# Fitting a minibinder to a DUF1697 protein

How does a helical binder grip a surface made largely of loops? This site on a DUF1697 domain-containing protein from Bacteroidota mixes polar groups, charges and small greasy patches. Covering it means displacing water, and the 94-residue minibinder has to offer something in return. Every structure and binding effect here comes from computation, with none measured in the lab.

Target sequence: MSETYVALLRGINVGGHHKVPMAELRKTMEKMGFKKVKTLLNSGNVIFEGAFSPITDPEELVSTGLEKAFGFPIPVLIRTAEEIRELIRSQPFERVEEAKDTRLYVSFLKHDPKIQIELPWTADDGSFRILSVQQKAICSVLDLSITNTVKGMDALGQLFSKATMTTRNWKTINRIAEKLD

Starting binder: GRISAKELMELLTDENQEELKKLFQDFEEFLEELYKDDPDDEGVYAADIAGTKKLAAKIAKVLAKQFSKEFNQKELLEYALDVVGYWVIMMGPF

Folding the sequences together gives this model.
Amino acid sequence: MSETYVALLRGINVGGHHKVPMAELRKTMEKMGFKKVKTLLNSGNVIFEGAFSPITDPEELVSTGLEKAFGFPIPVLIRTAEEIRELIRSQPFERVEEAKDTRLYVSFLKHDPKIQIELPWTADDGSFRILSVQQKAICSVLDLSITNTVKGMDALGQLFSKATMTTRNWKTINRIAEKLD
Amino acid sequence: GRISAKELMELLTDENQEELKKLFQDFEEFLEELYKDDPDDEGVYAADIAGTKKLAAKIAKVLAKQFSKEFNQKELLEYALDVVGYWVIMMGPF
Repeated sequence: MSETYVALLRGINVGGHHKVPMAELRKTMEKMGFKKVKTLLNSGNVIFEGAFSPITDPEELVSTGLEKAFGFPIPVLIRTAEEIRELIRSQPFERVEEAKDTRLYVSFLKHDPKIQIELPWTADDGSFRILSVQQKAICSVLDLSITNTVKGMDALGQLFSKATMTTRNWKTINRIAEKLD
Repeated sequence: GRISAKELMELLTDENQEELKKLFQDFEEFLEELYKDDPDDEGVYAADIAGTKKLAAKIAKVLAKQFSKEFNQKELLEYALDVVGYWVIMMGPF
């Protein structure tokens, strides 16, 4: 009945706004009844144990509780520990050469995207590639030697209807997975 | 009419956009070092917040090179904070 989950918060501790101290975040999750709560980094990665009724939307339940505690909307995406392990096992970046200017991202979605694109998808200037879209996760590669800022990731919002996404780099996903063990 | 931080970034010259890229890359390195041992203490989180404010101040200086006639220093810092927030959400170090 109880499972281990990862909550991925969107838009906290950004640019001096939406301040969420990690100690308060952990206490709030514990007050919601979750166990073994751990946070990782300041971006709102929360590992916890809990159980949800089959008719409950866990992402909405947690999001509502966090909004009540912190006073502003906090979108939440949730994955099970097994979903994260499956993502790691799929090795979505195994064929990507490592370089100083290469960034590897996983963008999590609340809903399966409805847009079907041919993969791998590459932006016209070669700066951004989408390698896989599976299990409500988009695995992408950004080349900062070609692009420099917001334009590199713009394609993601254009291709996926600007649905709420929570993006983490691949190093963070691996750090989360290490904490699950 | 007030433009967004995203729109303001898109108006930057190539030179100023390259300067932002370097600032973000330096900040990524700072955060990587700060969190490398997966610490869980308030001193680390306080250092993260202080570093974010320093980054915003540096970004405000870049924005001032191009927009000092349009915006005062307070407005430029507010835009710089929004730019950091947008970057964290879209291209962030974590």

Each design changes the baseline, meaning the best binder so far.

## The binder's central loop and helical face

Does E42D weaken or strengthen predicted binding? It weakens it sharply. Binder Glu42 only grazes target Ala23, and the shorter aspartate leaves the binder without a reliable modelled placement. So faint a contact doesn't explain the loss.

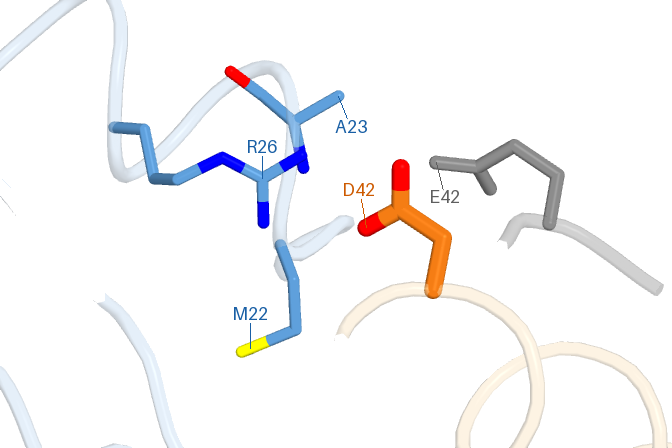
E42D is overlaid on the baseline pose near target Met22, Ala23 and Arg26, with the old side chain gray, the new one orange and target residues blue. In every panel, a dashed line is a polar contact in that particular model; only those that persist from model to model count as bonds in the text.

What do Q17M, I89V and F94L together do to predicted binding? It declines steeply. In the baseline, binder Gln17 hydrogen-bonds to target Asn148, Ile89 brushes the target around Val14, and Phe94 rests on target Leu41 while pairing backbones with target Asn169. Methionine cannot replace glutamine's amide, but with no convincing pose, the three effects can't be separated.

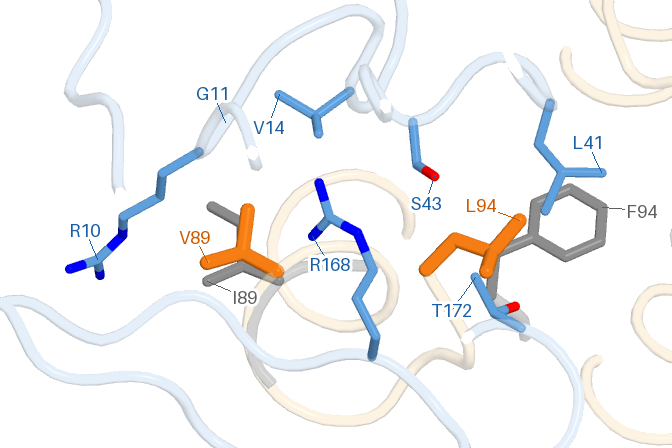
F94L and I89V are overlaid on the baseline pose near target Arg10, Val14, Leu41 and Ser43.

Do E28V, Y35I and L81F strengthen binding? No, it is predicted to get far weaker, again without a dependable pose. Valine cannot keep binder Glu28's salt bridge to target Arg103. The other changes reshape side chains lying against target Leu41 and Gly15, so any of the three could contribute. The starting binder remains the baseline.

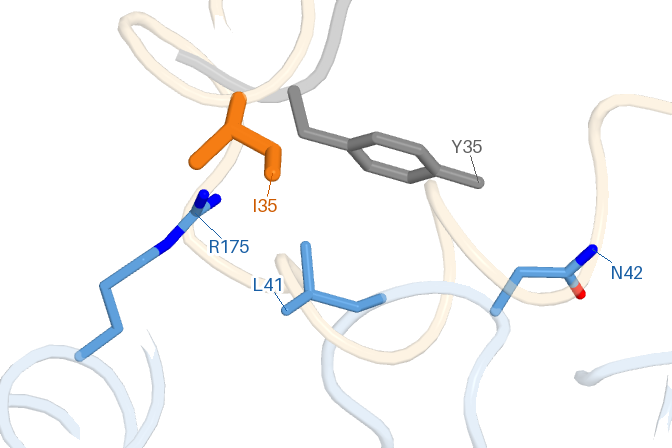
Y35I is overlaid on the baseline pose beside target Leu41, Asn42 and Arg175.

## The target's glycine-rich loop

Does T52Q weaken or strengthen predicted binding? It strengthens it greatly. Thr52, on binder helix 3, has no lasting contact, whereas glutamine hydrogen-bonds to the backbone of target Asn13 and Gly15. Its longer reach probably brings the amide to a loop where glycines leave the backbone accessible. Elsewhere, binder Ile89 settles against target Val14, and the backbone of binder Tyr45 replaces Asp48 in bonding to target Asn42. T52Q joins the baseline.

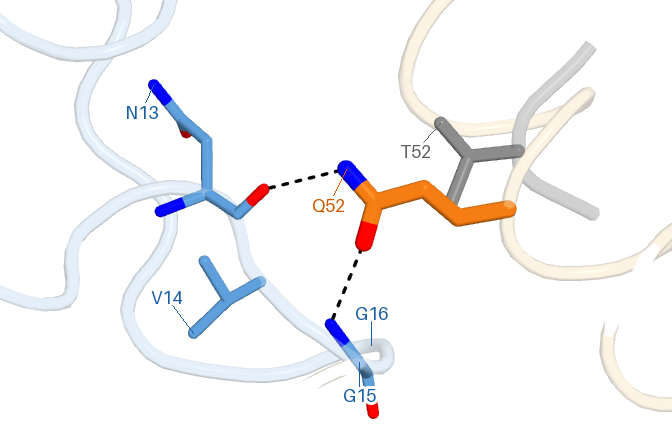
T52Q is shown beside target Asn13, Val14, Gly15 and Gly16.

## The binder's tail and second helix

What effect does F94S have on predicted binding? Negligible. Serine gives up the terminal ring's packing against target Leu41, and binder Met91 loses a backbone hydrogen bond to target Tyr105. The ring seems dispensable here, though the baseline keeps it.

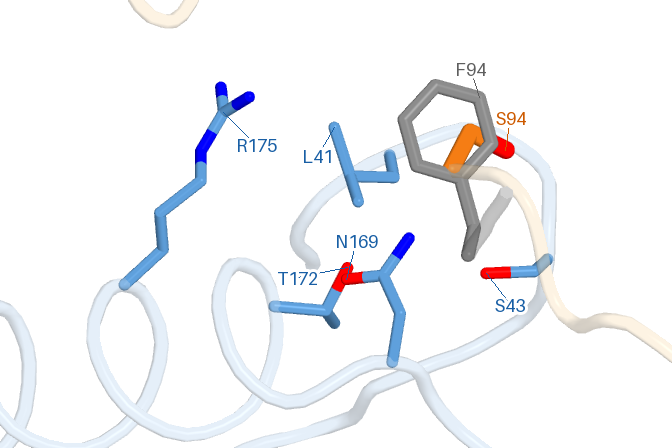
F94S is shown with target Leu41, Asn169 and Thr172.

Does Q25A strengthen binding? No, the prediction stays about the same. Alanine removes a hydrogen bond from binder helix 2 to target Asp101, perhaps one that water readily replaces. The baseline keeps Gln25.

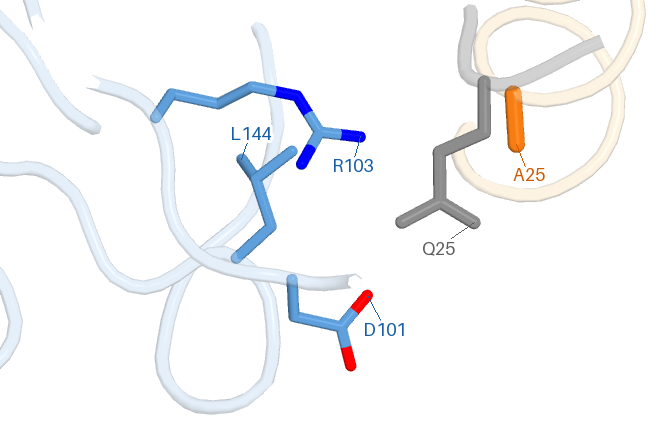
Q25A is shown with target Asp101, Arg103 and Leu144.

Does F94I weaken or strengthen predicted binding? It strengthens it. Isoleucine preserves the hydrophobic contact with target Leu41, and its backbone hydrogen-bonds to target Ser43. Binder Gly92 also gains a backbone bond to target Asn169, suggesting that this side chain lets the tail seat better. The baseline now carries T52Q and F94I.

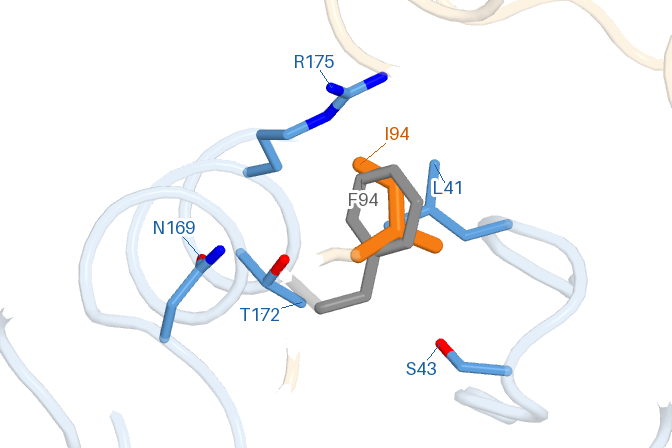
F94I is shown with target Leu41, Ser43 and Asn169.

## The helices facing the target's loops

What happens to predicted binding with K6R, Q52R and L81V? It declines. Binder Arg6 keeps the salt bridge to target Asp154, and Val81 still sits against target Gly15. Binder Arg52, however, bonds to the backbone of target Asn13 alone. Losing the bond to target Gly15 is a plausible cost, despite new contacts elsewhere, but this design doesn't isolate it.

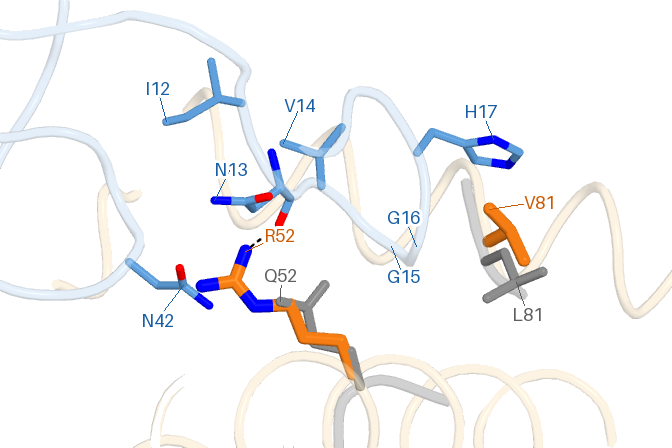
Q52R and L81V are shown with target Asn13, Val14 and Gly15.

Does I89Y strengthen binding? No, it is expected to get weaker. On binder helix 4, isoleucine nestles against target Gly11 and Val14. Tyrosine keeps the first contact but trades the second for packing and a hydrogen bond with target Arg10. The compact hydrophobic fit appears to be worth more.

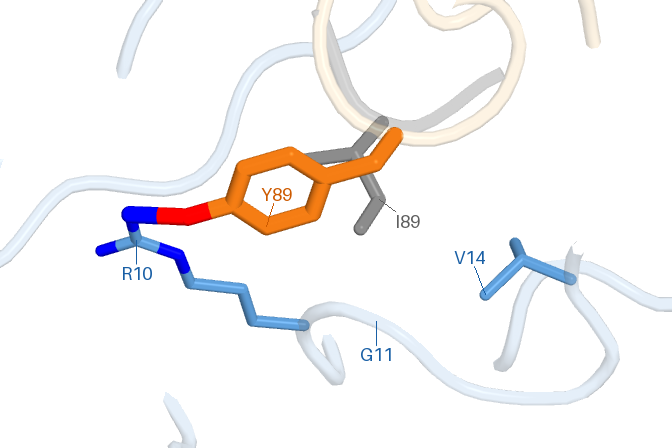
I89Y is shown with target Arg10, Gly11 and Val14.

Do Y45D, I89R and I94R weaken or strengthen predicted binding? They weaken it severely, and the binder docks differently. Binder Asp45 meets target Ser43 and Arg168 instead of Met22 and Asn42. Binder Arg89 leaves the glycine-rich loop for a salt bridge with target Asp101, while binder Arg94 finds no stable partner. Placing three charges at packing positions probably makes the original arrangement too costly.

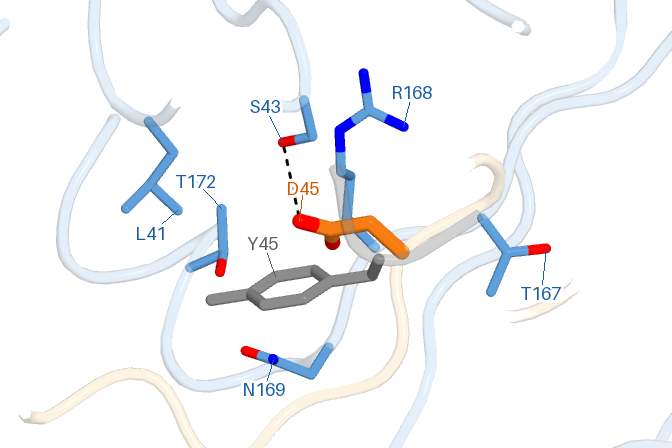
Y45D is shown near target Ser43 and Arg168, with the old binder overlaid on the new pose.

How does predicted binding respond to K21M, Q25E and Q52W? It falls a long way, and the pose shifts. Methionine loses binder Lys21's hydrogen bond to the backbone of target Leu144. Binder Glu25 pairs with target Arg103 but also approaches the negative target Asp101. Binder Trp52 merely skims the loop that glutamine bonded to, and binder Ile89 loses its packing there. Several losses may add up, and the baseline stays put.

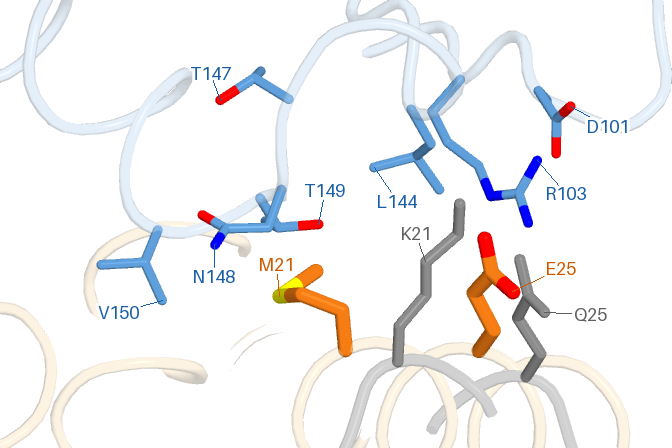
K21M and Q25E are shown with target Asp101, Arg103, Leu144 and Asn148.

## Around target Asn42

Does Y45D alone strengthen binding? No, predicted binding gets weaker. Tyr45, on binder helix 3, lies against target Met22 and Asn42, while aspartate keeps only the methionine contact. Binder Asp40 also loses its salt bridge to target Arg26. In this setting, a small charged group seems a poor substitute for the ring.

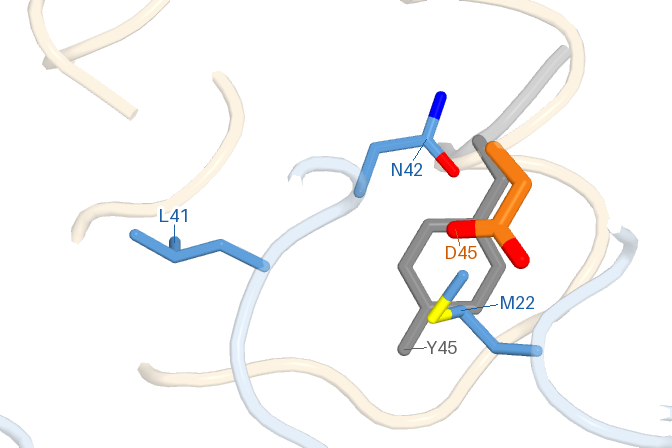
Y45D is shown with target Met22, Leu41 and Asn42.

Do D41G, D48Y and I94F weaken or strengthen predicted binding? They strengthen it. Binder Asp41 has no regular partner, but glycine in this loop makes a backbone hydrogen bond to target Asn42, perhaps helped by its flexibility. Binder Tyr48 keeps aspartate's packing against that residue and adds a bond to the backbone of target Asn13. The restored binder Phe94 covers target Leu41 and Ser43 and pairs backbones with target Asn169.

Binder Tyr35 also gains hydrogen bonds to target Asn42. This richer network may explain the gain, though no single change can claim it. All three enter the baseline.

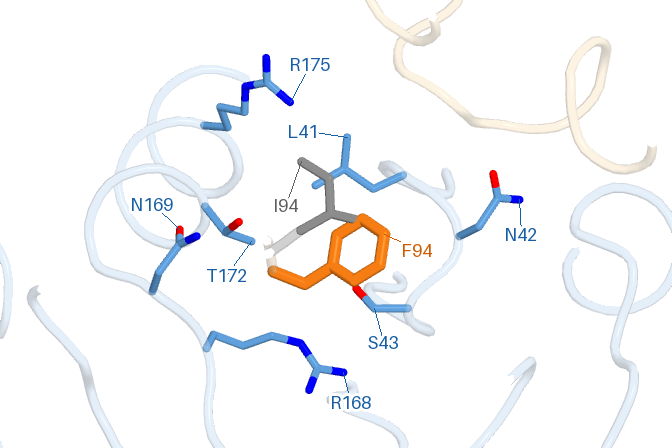
I94F is shown with target Leu41, Asn42, Ser43 and Asn169.

What difference do E18K, P39D and Y45D make to predicted binding? Essentially none. Binder Lys18 gains only a glancing contact with target Asn148. Binder Asp39 keeps proline's backbone bond to target Leu41 and adds salt bridges to target Arg175 and Lys179. Binder Asp45 exchanges tyrosine's hydrogen bond to target Asn13 for bonds to target Asn42 and the Met22 backbone. The new surroundings or the companion changes may offset Y45D's earlier cost. None of the three is kept.

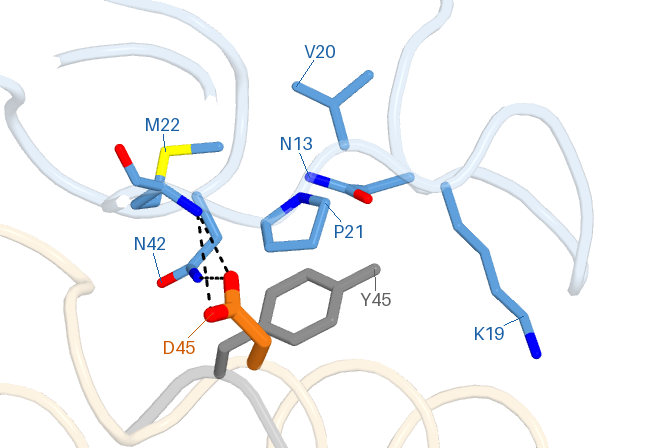
Y45D is shown with target Asn13, Pro21, Met22 and Asn42.

Do D14F, Y48F and G92Q strengthen binding? No, it is predicted to weaken. Binder Phe14 gains packing against target Asn148, as does binder Gln92 against target Thr167 and Arg168. But binder Phe48, lacking a hydroxyl, loses the bond to target Asn13, and binder Phe94 loses its backbone pairing with target Asn169. Those bonds may matter more than the added packing, and the baseline stands.

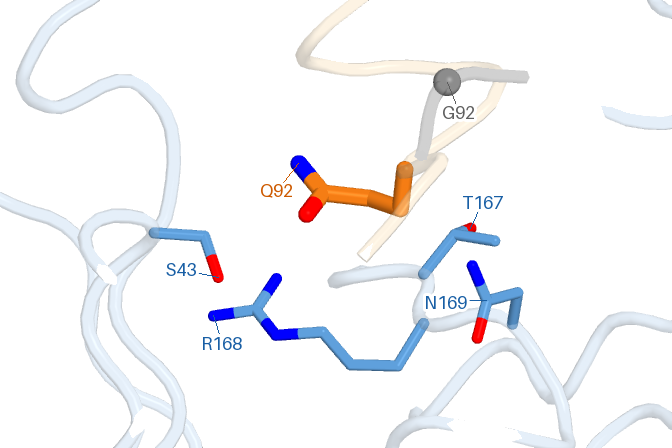
G92Q is shown with target Ser43, Thr167, Arg168 and Asn169.

## The whole interface

The best design carries D41G, D48Y and T52Q, with position 94 back at phenylalanine. It is predicted to bind far better than the start, through a confidently modelled interface.

Final binder: GRISAKELMELLTDENQEELKKLFQDFEEFLEELYKDDPDGEGVYAAYIAGQKKLAAKIAKVLAKQFSKEFNQKELLEYALDVVGYWVIMMGPF

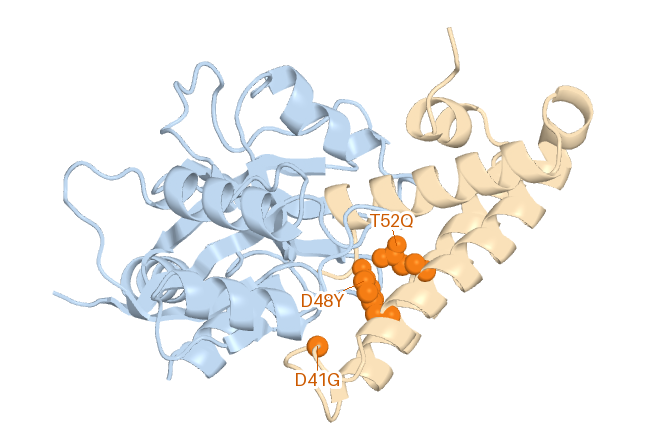
The final complex shows the target in pale blue and the binder in pale orange, with side chains that differ from the start as orange spheres.

The predictions favor a binder that hydrogen-bonds to this target's loop backbones. The clearest case is glutamine at binder position 52, reaching target Asn13 and Gly15. Binder Gly41 and Tyr48 are favored as part of a combination, joining Tyr35 around target Asn42.

Hydrophobic contacts support those bonds: a compact isoleucine at binder position 89 against target Val14, and isoleucine or phenylalanine at 94 against target Leu41. Glutamate at binder position 42 and tyrosine at 45 are safer than aspartate, while position 25 tolerates alanine.

The predictions discourage tyrosine at binder position 89 and charging several packing positions at once. Arginine or tryptophan at 52 and phenylalanine at 48 also look risky, though each appears only alongside other changes.